# Minibinder design review: a 2'-5' RNA ligase family protein

The target is a 2'-5' RNA ligase family protein from Terrimonas ferruginea.

Target sequence: METSAHPVMRSQTAEGLYEYFLVAPPDEAVCEQLEREKELFYDRYGQPKPRTGKPFLTVSGFWAHDEMEDTLIRWLQRITGDIKSFRLMLNGFAACPPRHLCVGIDESKELRQLAAGLQPIDTYVQSNACPPVRFFKQPHLPLAGSLPQGVYERVVNDYAQKPFEASFYLTELVLLRRRKGYENNRQVAVFRLQPA

Starting binder sequence: GDEIEREEKEFYLDGKKIIIKDIRVEDDDGNITLIKSIEIIFGDKSIFIAYVKRFFKKEPGKPPKQEIRIYIVYTDEDGESQVDYQKFDIEN

This is the structural model for those sequences.
Amino acid sequence: METSAHPVMRSQTAEGLYEYFLVAPPDEAVCEQLEREKELFYDRYGQPKPRTGKPFLTVSGFWAHDEMEDTLIRWLQRITGDIKSFRLMLNGFAACPPRHLCVGIDESKELRQLAAGLQPIDTYVQSNACPPVRFFKQPHLPLAGSLPQGVYERVVNDYAQKPFEASFYLTELVLLRRRKGYENNRQVAVFRLQPA
Amino acid sequence: GDEIEREEKEFYLDGKKIIIKDIRVEDDDGNITLIKSIEIIFGDKSIFIAYVKRFFKKEPGKPPKQEIRIYIVYTDEDGESQVDYQKFDIEN
């Protein structure tokens, strides 16, 4: 015999869901170099300069609920705790579809190994029904973004051969989070790598 | 620890990569979570849709408790990830 009671269904809003970014800040000298390039870019193309913070290299991005945050931090502490700092080489510029210009980053075995070591994060995220963690195959360091299509096409042509060279040690990773619809990231945790 | 059963199918349709997953998680407390998802990947964009149903271990003298969660996650025209998420509590 089935009961005669009808289920009661209550809808709740999507509070507590955040977009997370695991990022690496360049050192101060590289940041200044990038800011000079950014200023030249916006002056050259007459585009309004966004007010943005320091540039970051994005290693991964993912959606997660805030109750997962403590576990994510514990995983990241474990994963990063035995990783030595390593050098990254920046070289030239690259188009980043859709409509972004980025600084080129040379192939790095250490960066690939770091990203591969984050697999437990992806497993945890997916076991909580969140989308797979995005691991950027070509990590990017954005210089300019959300360009009008016509400007973007000119920029890609103009920057295809423009030289840029810099390097920095990746000595720490920062976990940022952003609420849906907000532009500002909040720093959640910092993970310092072992000295080189 | 949790007992996890997972099935995954991957194929291409009209030049798009499609990943379908069915995941069952039973935790140590006896709660069961069923996850059904589809991810469609095309170029540098994606759409992810998940239907999640969770059955909580029945407590003596209380009605069964269930939860439904729905995720729709997609890449917008600026390349940013966007999410639509809803949660529904079911009490019998």
């Amino acid at each position: 015999m089935e009961t005669s009671a009808h289920p009661v269904m209550r809808s709740q809003t999507a509070e507590g869901l955040y977009e997370y970014f695991l990022v690496a800040p360049p050192d101060e000298a590289v940041c200044e170099q990038l800011e000079r390039e950014k200023e030249l870019f916006y002056d050259r193309y007459g585009q309004p300069k966004p007010r943005t913070g320091k540039p970051f290299l994005t290693v991964s991005g993912f959606w997660a609920h805030d109750e997962m945050e403590d576990t994510l931090i514990r995983w990241l502490q474990r994963i990063t705790g035995d990783i030595k700092s390593f050098r990254l080489m920046l070289n030239g510029f690259a188009a980043c579809p859709p409509r972004h210009l980025c600084v080129g980053i040379d192939e790095s075995k250490e960066l690939r190994q770091l990203a591969a070591g984050l697999q437990p994060i992806d497993t945890y995220v997916q076991s909580n029904a969140c989308p797979p963690v995005r691991f950027f195959k070509q990590p990017h360091l954005p210089l300019a973004g959300s360009l009008p299509q016509g400007v973007y096409e000119r920029v890609v042509n103009d920057y295809a051969q423009k030289p840029f060279e810099a390097s920095f040690y990746l000595t720490e990773l920062v976990l940022l989070r952003r609420r849906k619809g907000y532009e500002n990231n909040r720093q959640v945790a910092v993970f310092r790598l072992q000295p080189a | 620890g949790d007992e996890i059963e997972r099935e995954e199918k991957e194929f291409y349709l009209d030049g798009k990569k499609i990943i379908i997953k069915d995941i069952r998680v039973e935790d140590d407390d006896g709660n069961i979570t069923l996850i059904k998802s589809i991810e469609i990947i095309f170029g540098d964009k994606s759409i992810f849709i998940a239907y999640v149903k969770r059955f909580f271990k029945k407590e003596p003298g209380k009605p069964p408790k269930q939860e439904i969660r729905i995720y729709i996650v997609y890449t917008d025209e600026d390349g940013e990830s966007q999410v639509d998420y809803q949660k529904f509590d079911i009490e019998n």

Every structure and binding outcome here is a computed prediction, and none has been measured.

## The sixth strand beside target W63

The first mutant changes S to A at binder position 81, where the serine rests against target W63 and hydrogen bonds to it. The model suggests that this mutation leaves affinity lower than before, so the starting design remains the current lead. A81 still touches the tryptophan but has no hydroxyl, and the missing hydrogen bond is the likely cost.

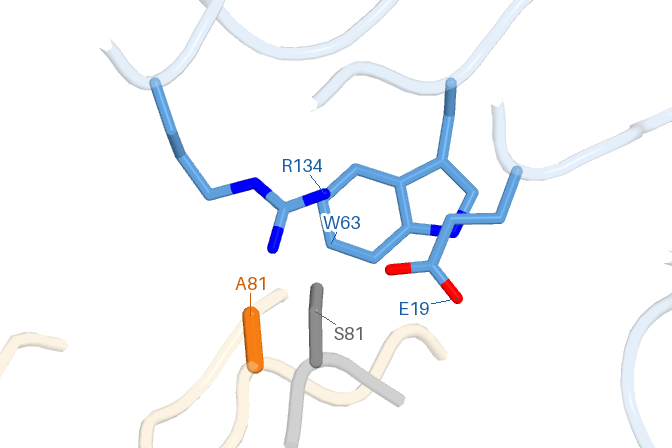
S to A at position 81 with target E19, W63 and R134, showing the old side chain in gray, the new one in orange and target residues in blue. Each close-up shows one of several predicted models, with close polar atoms joined by dashes; a bond that most other predictions lack is treated as absent in the text.

## Target A129 to P132 and the adjoining helix

The next mutation is F to Y at position 48, in the binder's fourth strand, where the phenylalanine lies against target C130, P131 and P132. Predicted binding strength seems higher than for the current lead, and Y48 is carried forward. The ring stays on both prolines. Its hydroxyl shows no hydrogen bond in this structure, so these contacts alone do not explain the gain.

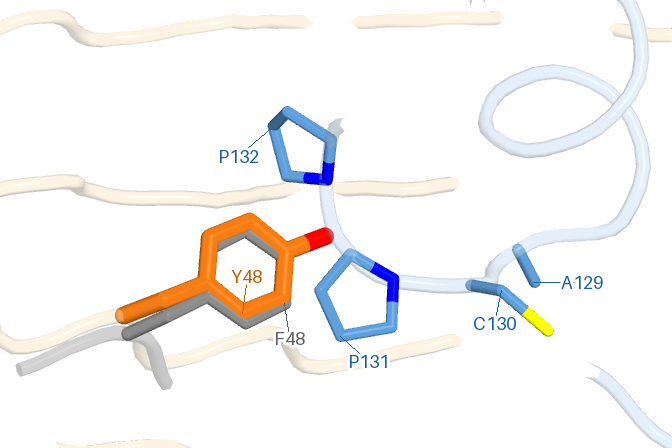
F to Y at position 48, with target A129, C130, P131 and P132.

In the third strand, E to L at position 39 replaces a glutamate that only grazes target P132. Predicted affinity goes up, and L39 joins Y48 in the current lead. The leucine settles against P132, and binder Y85 picks up contact with target A14. A nonpolar side chain probably suits the proline ring better than a carboxylate, which is costly to shield from water.

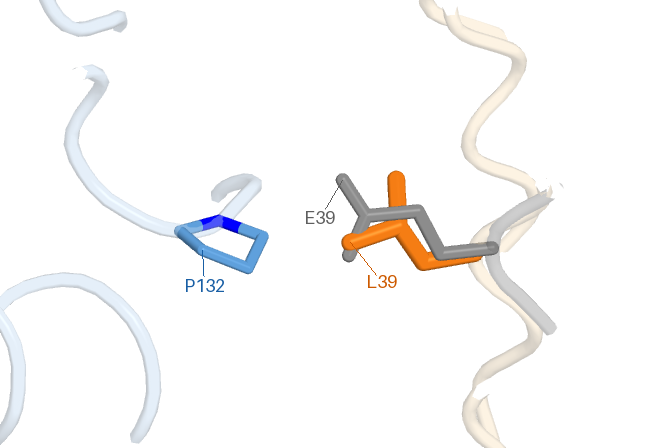
E to L at position 39, with target P132.

Y to F at position 48 takes the hydroxyl off a tyrosine that now hydrogen bonds to the backbone of target A129 and covers C130, P131 and P132. In comparison to the current lead, this binder shows a large predicted loss of affinity, and Y48 stays. F48 touches target A129, C130 and P131 without the hydrogen bond, while binder Y71 and Y85 lose their packing against target A129 and H65, respectively. The hydroxyl may help fix the ring in place on this loop.

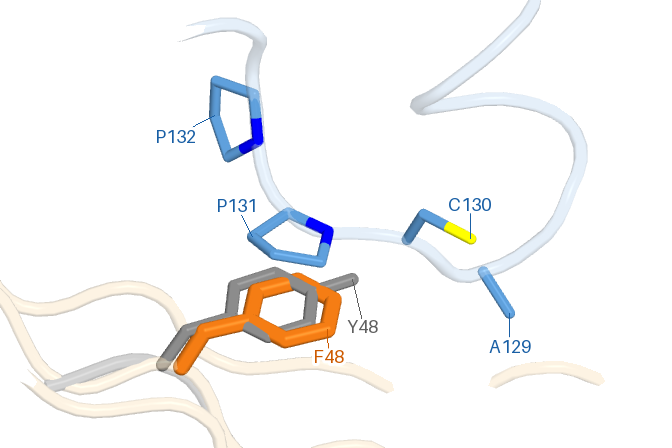
Y to F at position 48, with target A129, C130, P131 and P132.

R to E at position 6 reverses the charge of a first-strand residue in marginal contact with T123 on the target helix. In silico, affinity is about on par with the current lead, which keeps R6. E6 finds no lasting partner, suggesting that the position contributes little in this design.

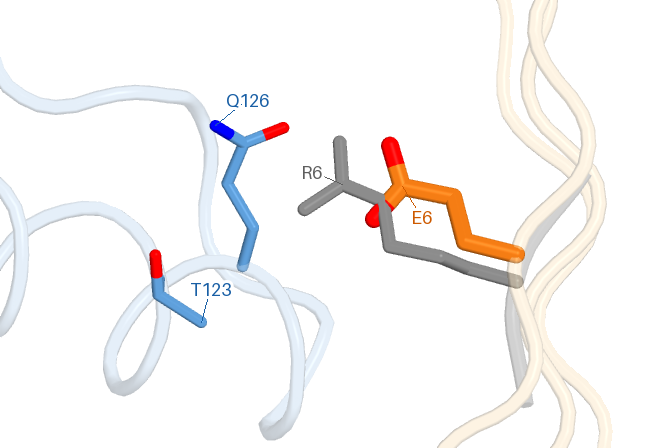
R to E at position 6, with target T123 and Q126.

Y to E at position 48 replaces the tyrosine that bonds to the backbone of target A129 and lies across C130 to P132. The model suggests that this leaves affinity far lower than before, and the mutation is dropped. The mutant cannot be placed reliably on the target, so its contacts are unknown. Glutamate presumably offers neither a ring for the prolines nor a donor for a backbone carbonyl.

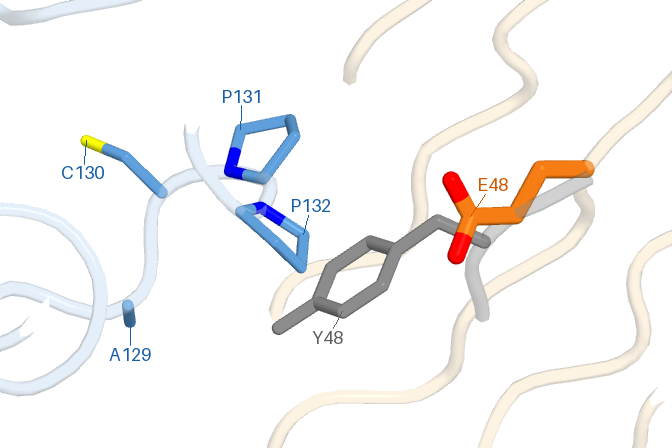
Y to E at position 48, with target A129, C130, P131 and P132.

Further along the fourth strand, A to W at position 50 enlarges a residue that just brushes target A129. Modelled binding strength seems far lower than for the current lead, so A50 is retained. W50 hydrogen bonds to the A129 backbone and contacts target C130, P131 and P132, and binder R69, Y71 and V73 also gain contacts. However, binder K21 loses its hydrogen bond to target Q126, and binder I35 and L39 come away from target A129 and P132. The bulky indole appears to make its contacts by displacing neighbors that already fit.

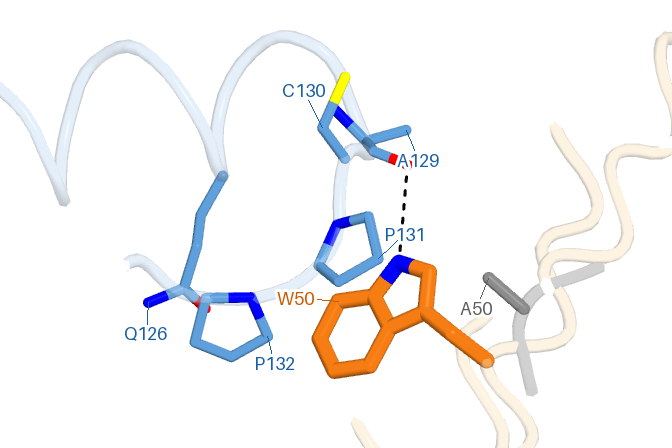
A to W at position 50, with target Q126, A129, C130, P131 and P132.

I to E at position 4 alters a first-strand residue that scarcely reaches target S127. Predicted affinity stays about the same, and I4 is kept. E4 hydrogen bonds to S127, and binder R6 bonds to the backbone of target T123. Such bonds at the edge of an interface may do little more than replace bonds to water.

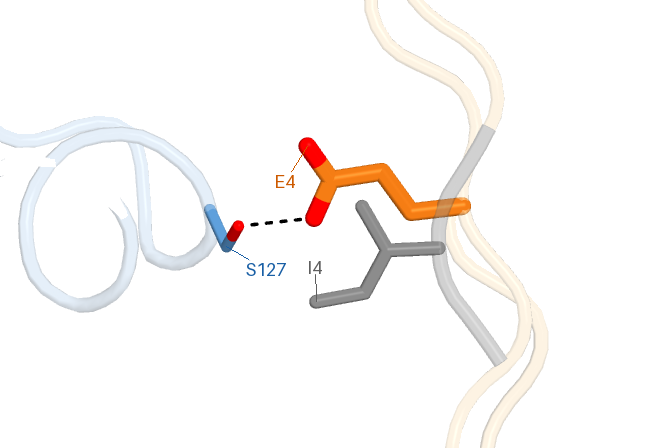
I to E at position 4, with target S127.

## The binder's loops

F to K at position 56 changes a loop residue with no consistent target contact. In comparison to the current lead, the binder carrying K56 shows a predicted gain in affinity, and K56 is carried forward with L39 and Y48. The lysine has no stable target contact either, but the interface shifts. Binder R6 hydrogen bonds to target T123, binder R69 bonds to the backbone of target N128, and binder Y48 switches its backbone partner from target A129 to C130. Binder Y71 loses packing against target H65 and A129. Lysine may suit an exposed loop better than phenylalanine, though any effect on binding is indirect and its cause uncertain.

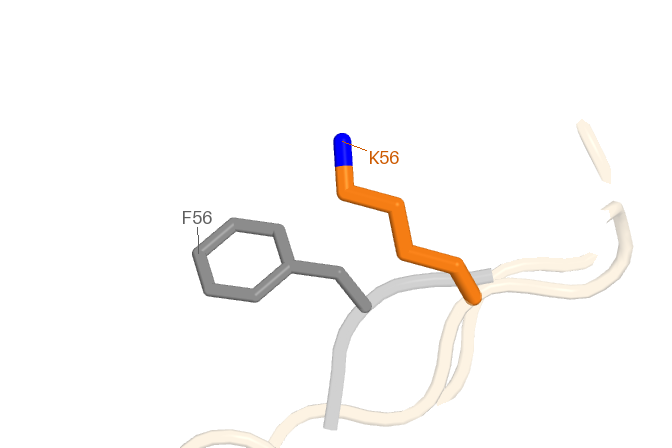
F to K at position 56, with the old binder laid onto the new pose and no target residue close enough to draw.

In another loop, E to W at position 77 replaces a residue whose backbone hydrogen bonds to target R99. In silico, affinity declines sharply relative to the current lead, and E77 stays. No dependable bound arrangement emerges. Because the original bond uses the backbone, the contacts do not directly explain the loss. Tryptophan may distort the loop, or the negative charge may matter near the arginine.

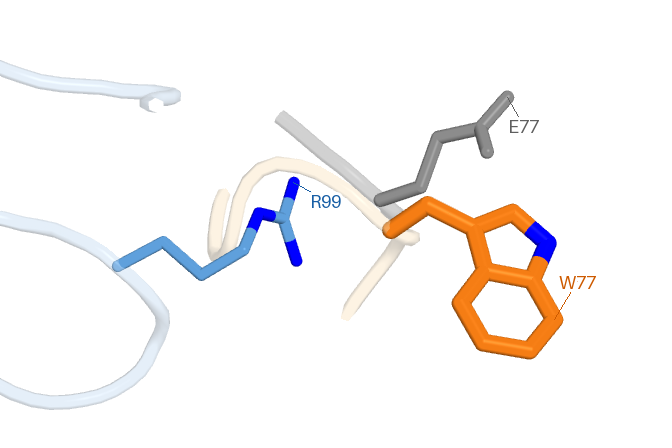
E to W at position 77, with target R99.

## Along the sixth strand

D to I at position 89 falls where the binder pairs backbone to backbone with target R10. The model suggests that this mutation leaves affinity lower than before, and it is not kept. I89 preserves the pairing, but binder R6, K21 and I23 lose contacts with target T123 and Q126, while binder Y48 and Y71 regain contacts with target A129 and, for Y71, H65. The site may prefer a polar side chain, although the local contacts give no clear reason.

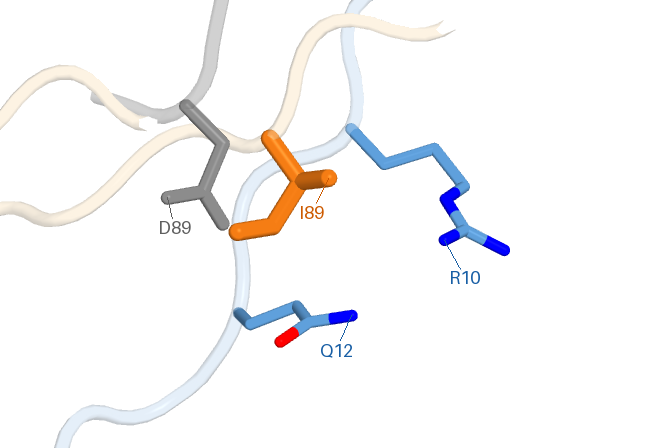
D to I at position 89, with target R10 and Q12.

Y to E at position 85 replaces a ring nestled against target A14, L17 and H65. Computed binding strength seems far lower than for the current lead, which keeps Y85. Of those partners, E85 retains only A14. Binder contacts with target T123 and Q126 are also lost, while V52, Y71 and V73 of the binder gain some at target A129 and P131. A shorter, charged side chain probably cannot cover this largely nonpolar patch.

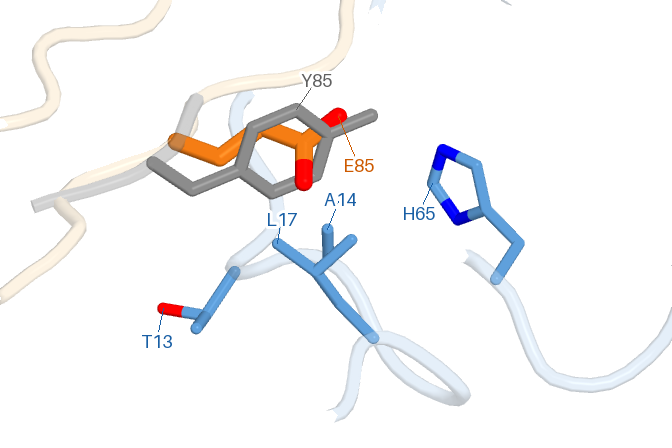
Y to E at position 85, with target T13, A14, L17 and H65.

Q to F at position 86 changes a residue in only light contact with target S11 and Q12. Predicted affinity goes down steeply, and Q86 is retained. F86 is just as loosely engaged, so its own contacts do not account for the drop. Elsewhere, the hydrogen bonds that arrived with binder K56 disappear, and binder Y48 and Y71 return to their earlier contacts. That shift may contribute, as may leaving a hydrophobic ring with little to bury it.

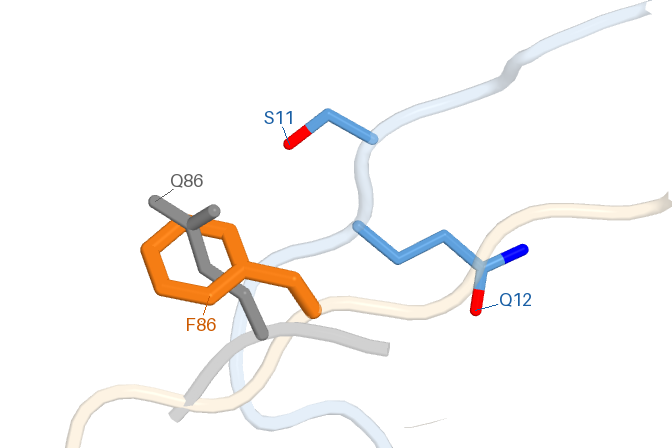
Q to F at position 86, with target S11 and Q12.

Q to R at position 82 lengthens a side chain that skims target W63. In comparison to the current lead, this binder shows essentially no change in predicted affinity, and Q82 stays. R82 forms a salt bridge with target E183, and binder F88 and E91 gain contacts with target R10. Meanwhile, binder S81 loses its backbone hydrogen bond to target R178, and binder D84 its salt bridge with target K180. The gains and losses plausibly cancel.

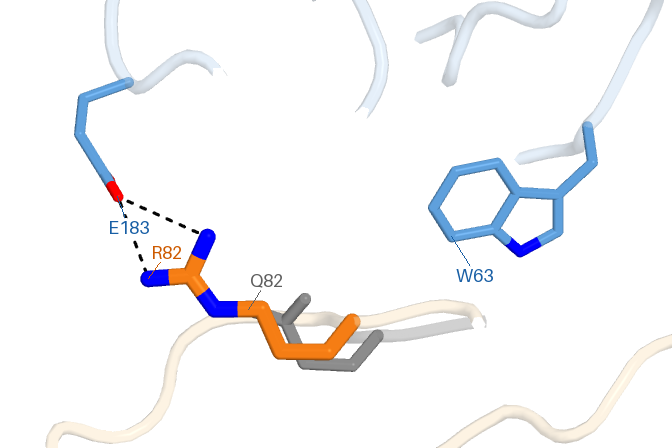
Q to R at position 82, with target W63 and E183.

## The fourth strand at target C130

Y to F at position 48 is now made with K56 present, where the tyrosine hydrogen bonds to the backbone of target C130 and rests on C130, P131 and P132. In silico, affinity falls far below that of the current lead, and Y48 is kept. F48 touches all the same residues, but the hydrogen bond is gone, as is one from binder R69 to the backbone of target A129. With the ring contacts preserved, the hydroxyl is the most likely source of the difference.

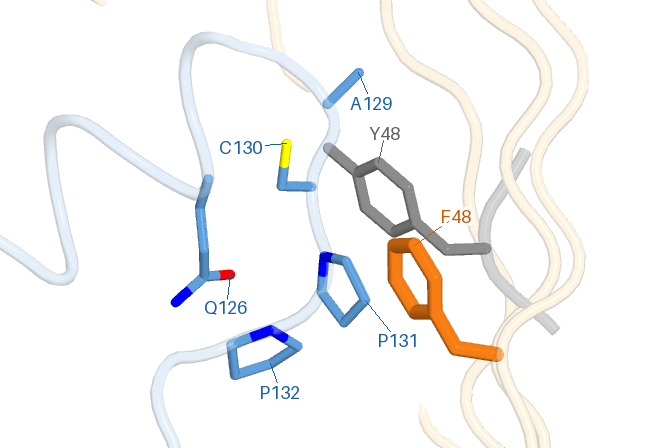
Y to F at position 48, with target Q126, A129, C130, P131 and P132.

## The sixth strand at target R178

E to Q at position 80 neutralizes a residue that forms a salt bridge with target R178. The model suggests that this leaves affinity about where it was, and E80 remains. Q80 lies against R178, and binder E91 gains a salt bridge with target R10. Either the original charge pair adds little or the new contacts make up for it.

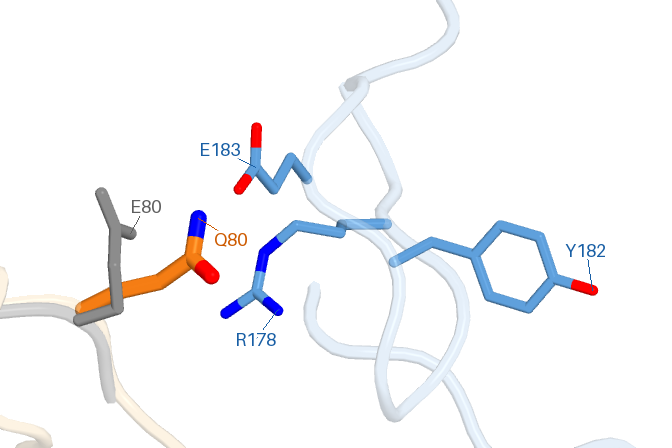
E to Q at position 80, with target R178, Y182 and E183.

## The whole interface

The best design carries E to L at position 39, F to Y at position 48 and F to K at position 56. It is predicted to bind far better than the starting design, and its interface is modelled with confidence.

Final binder sequence: GDEIEREEKEFYLDGKKIIIKDIRVEDDDGNITLIKSILIIFGDKSIYIAYVKRFKKKEPGKPPKQEIRIYIVYTDEDGESQVDYQKFDIEN

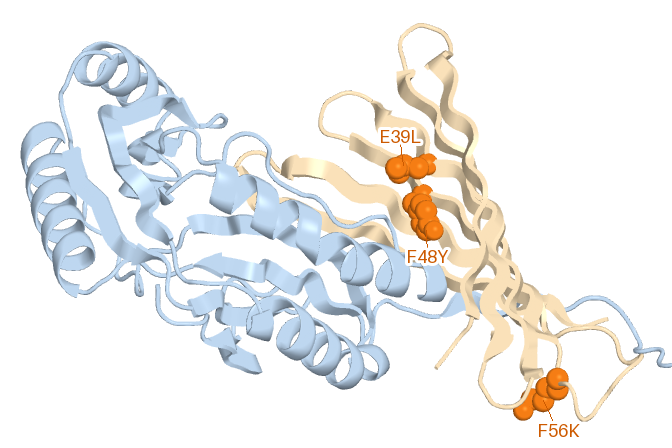
The final complex, with the target in pale blue, the binder in pale orange and the side chains that differ from the start as orange spheres.

The predictions favor a binder that covers the target's A129 to P132 loop with nonpolar surface while hydrogen bonding to its backbone. Tyrosine at binder position 48 does both and outperforms phenylalanine and glutamate. Leucine is preferred to glutamate at position 39, and alanine to tryptophan at position 50. Binder R69 and Y71 also bond to this loop's backbone, though neither is tested by mutation.

Along the binder's sixth strand, the favored design pairs the backbones of K87, D89 and E91 with target Q12, R10 and V8. It keeps an aromatic ring at position 85 against target A14, L17 and H65, and a small hydroxyl at position 81, which in the final structure bonds to target E19 and R134. In the binder's loops, the predictions favor keeping acidic E77 near target R99 and having lysine at position 56, away from direct contact.

The changes to avoid, on these predictions, are glutamate in place of binder Y48 or Y85, loss of the Y48 or S81 hydroxyl, great bulk at position 50, and hydrophobic replacements for the polar residues at positions 77, 86 and 89. The charge changes tried at positions 4, 6, 80 and 82 make little computed difference, even when they add a hydrogen bond or salt bridge, so a new contact is best judged together with what the rest of the interface gives up.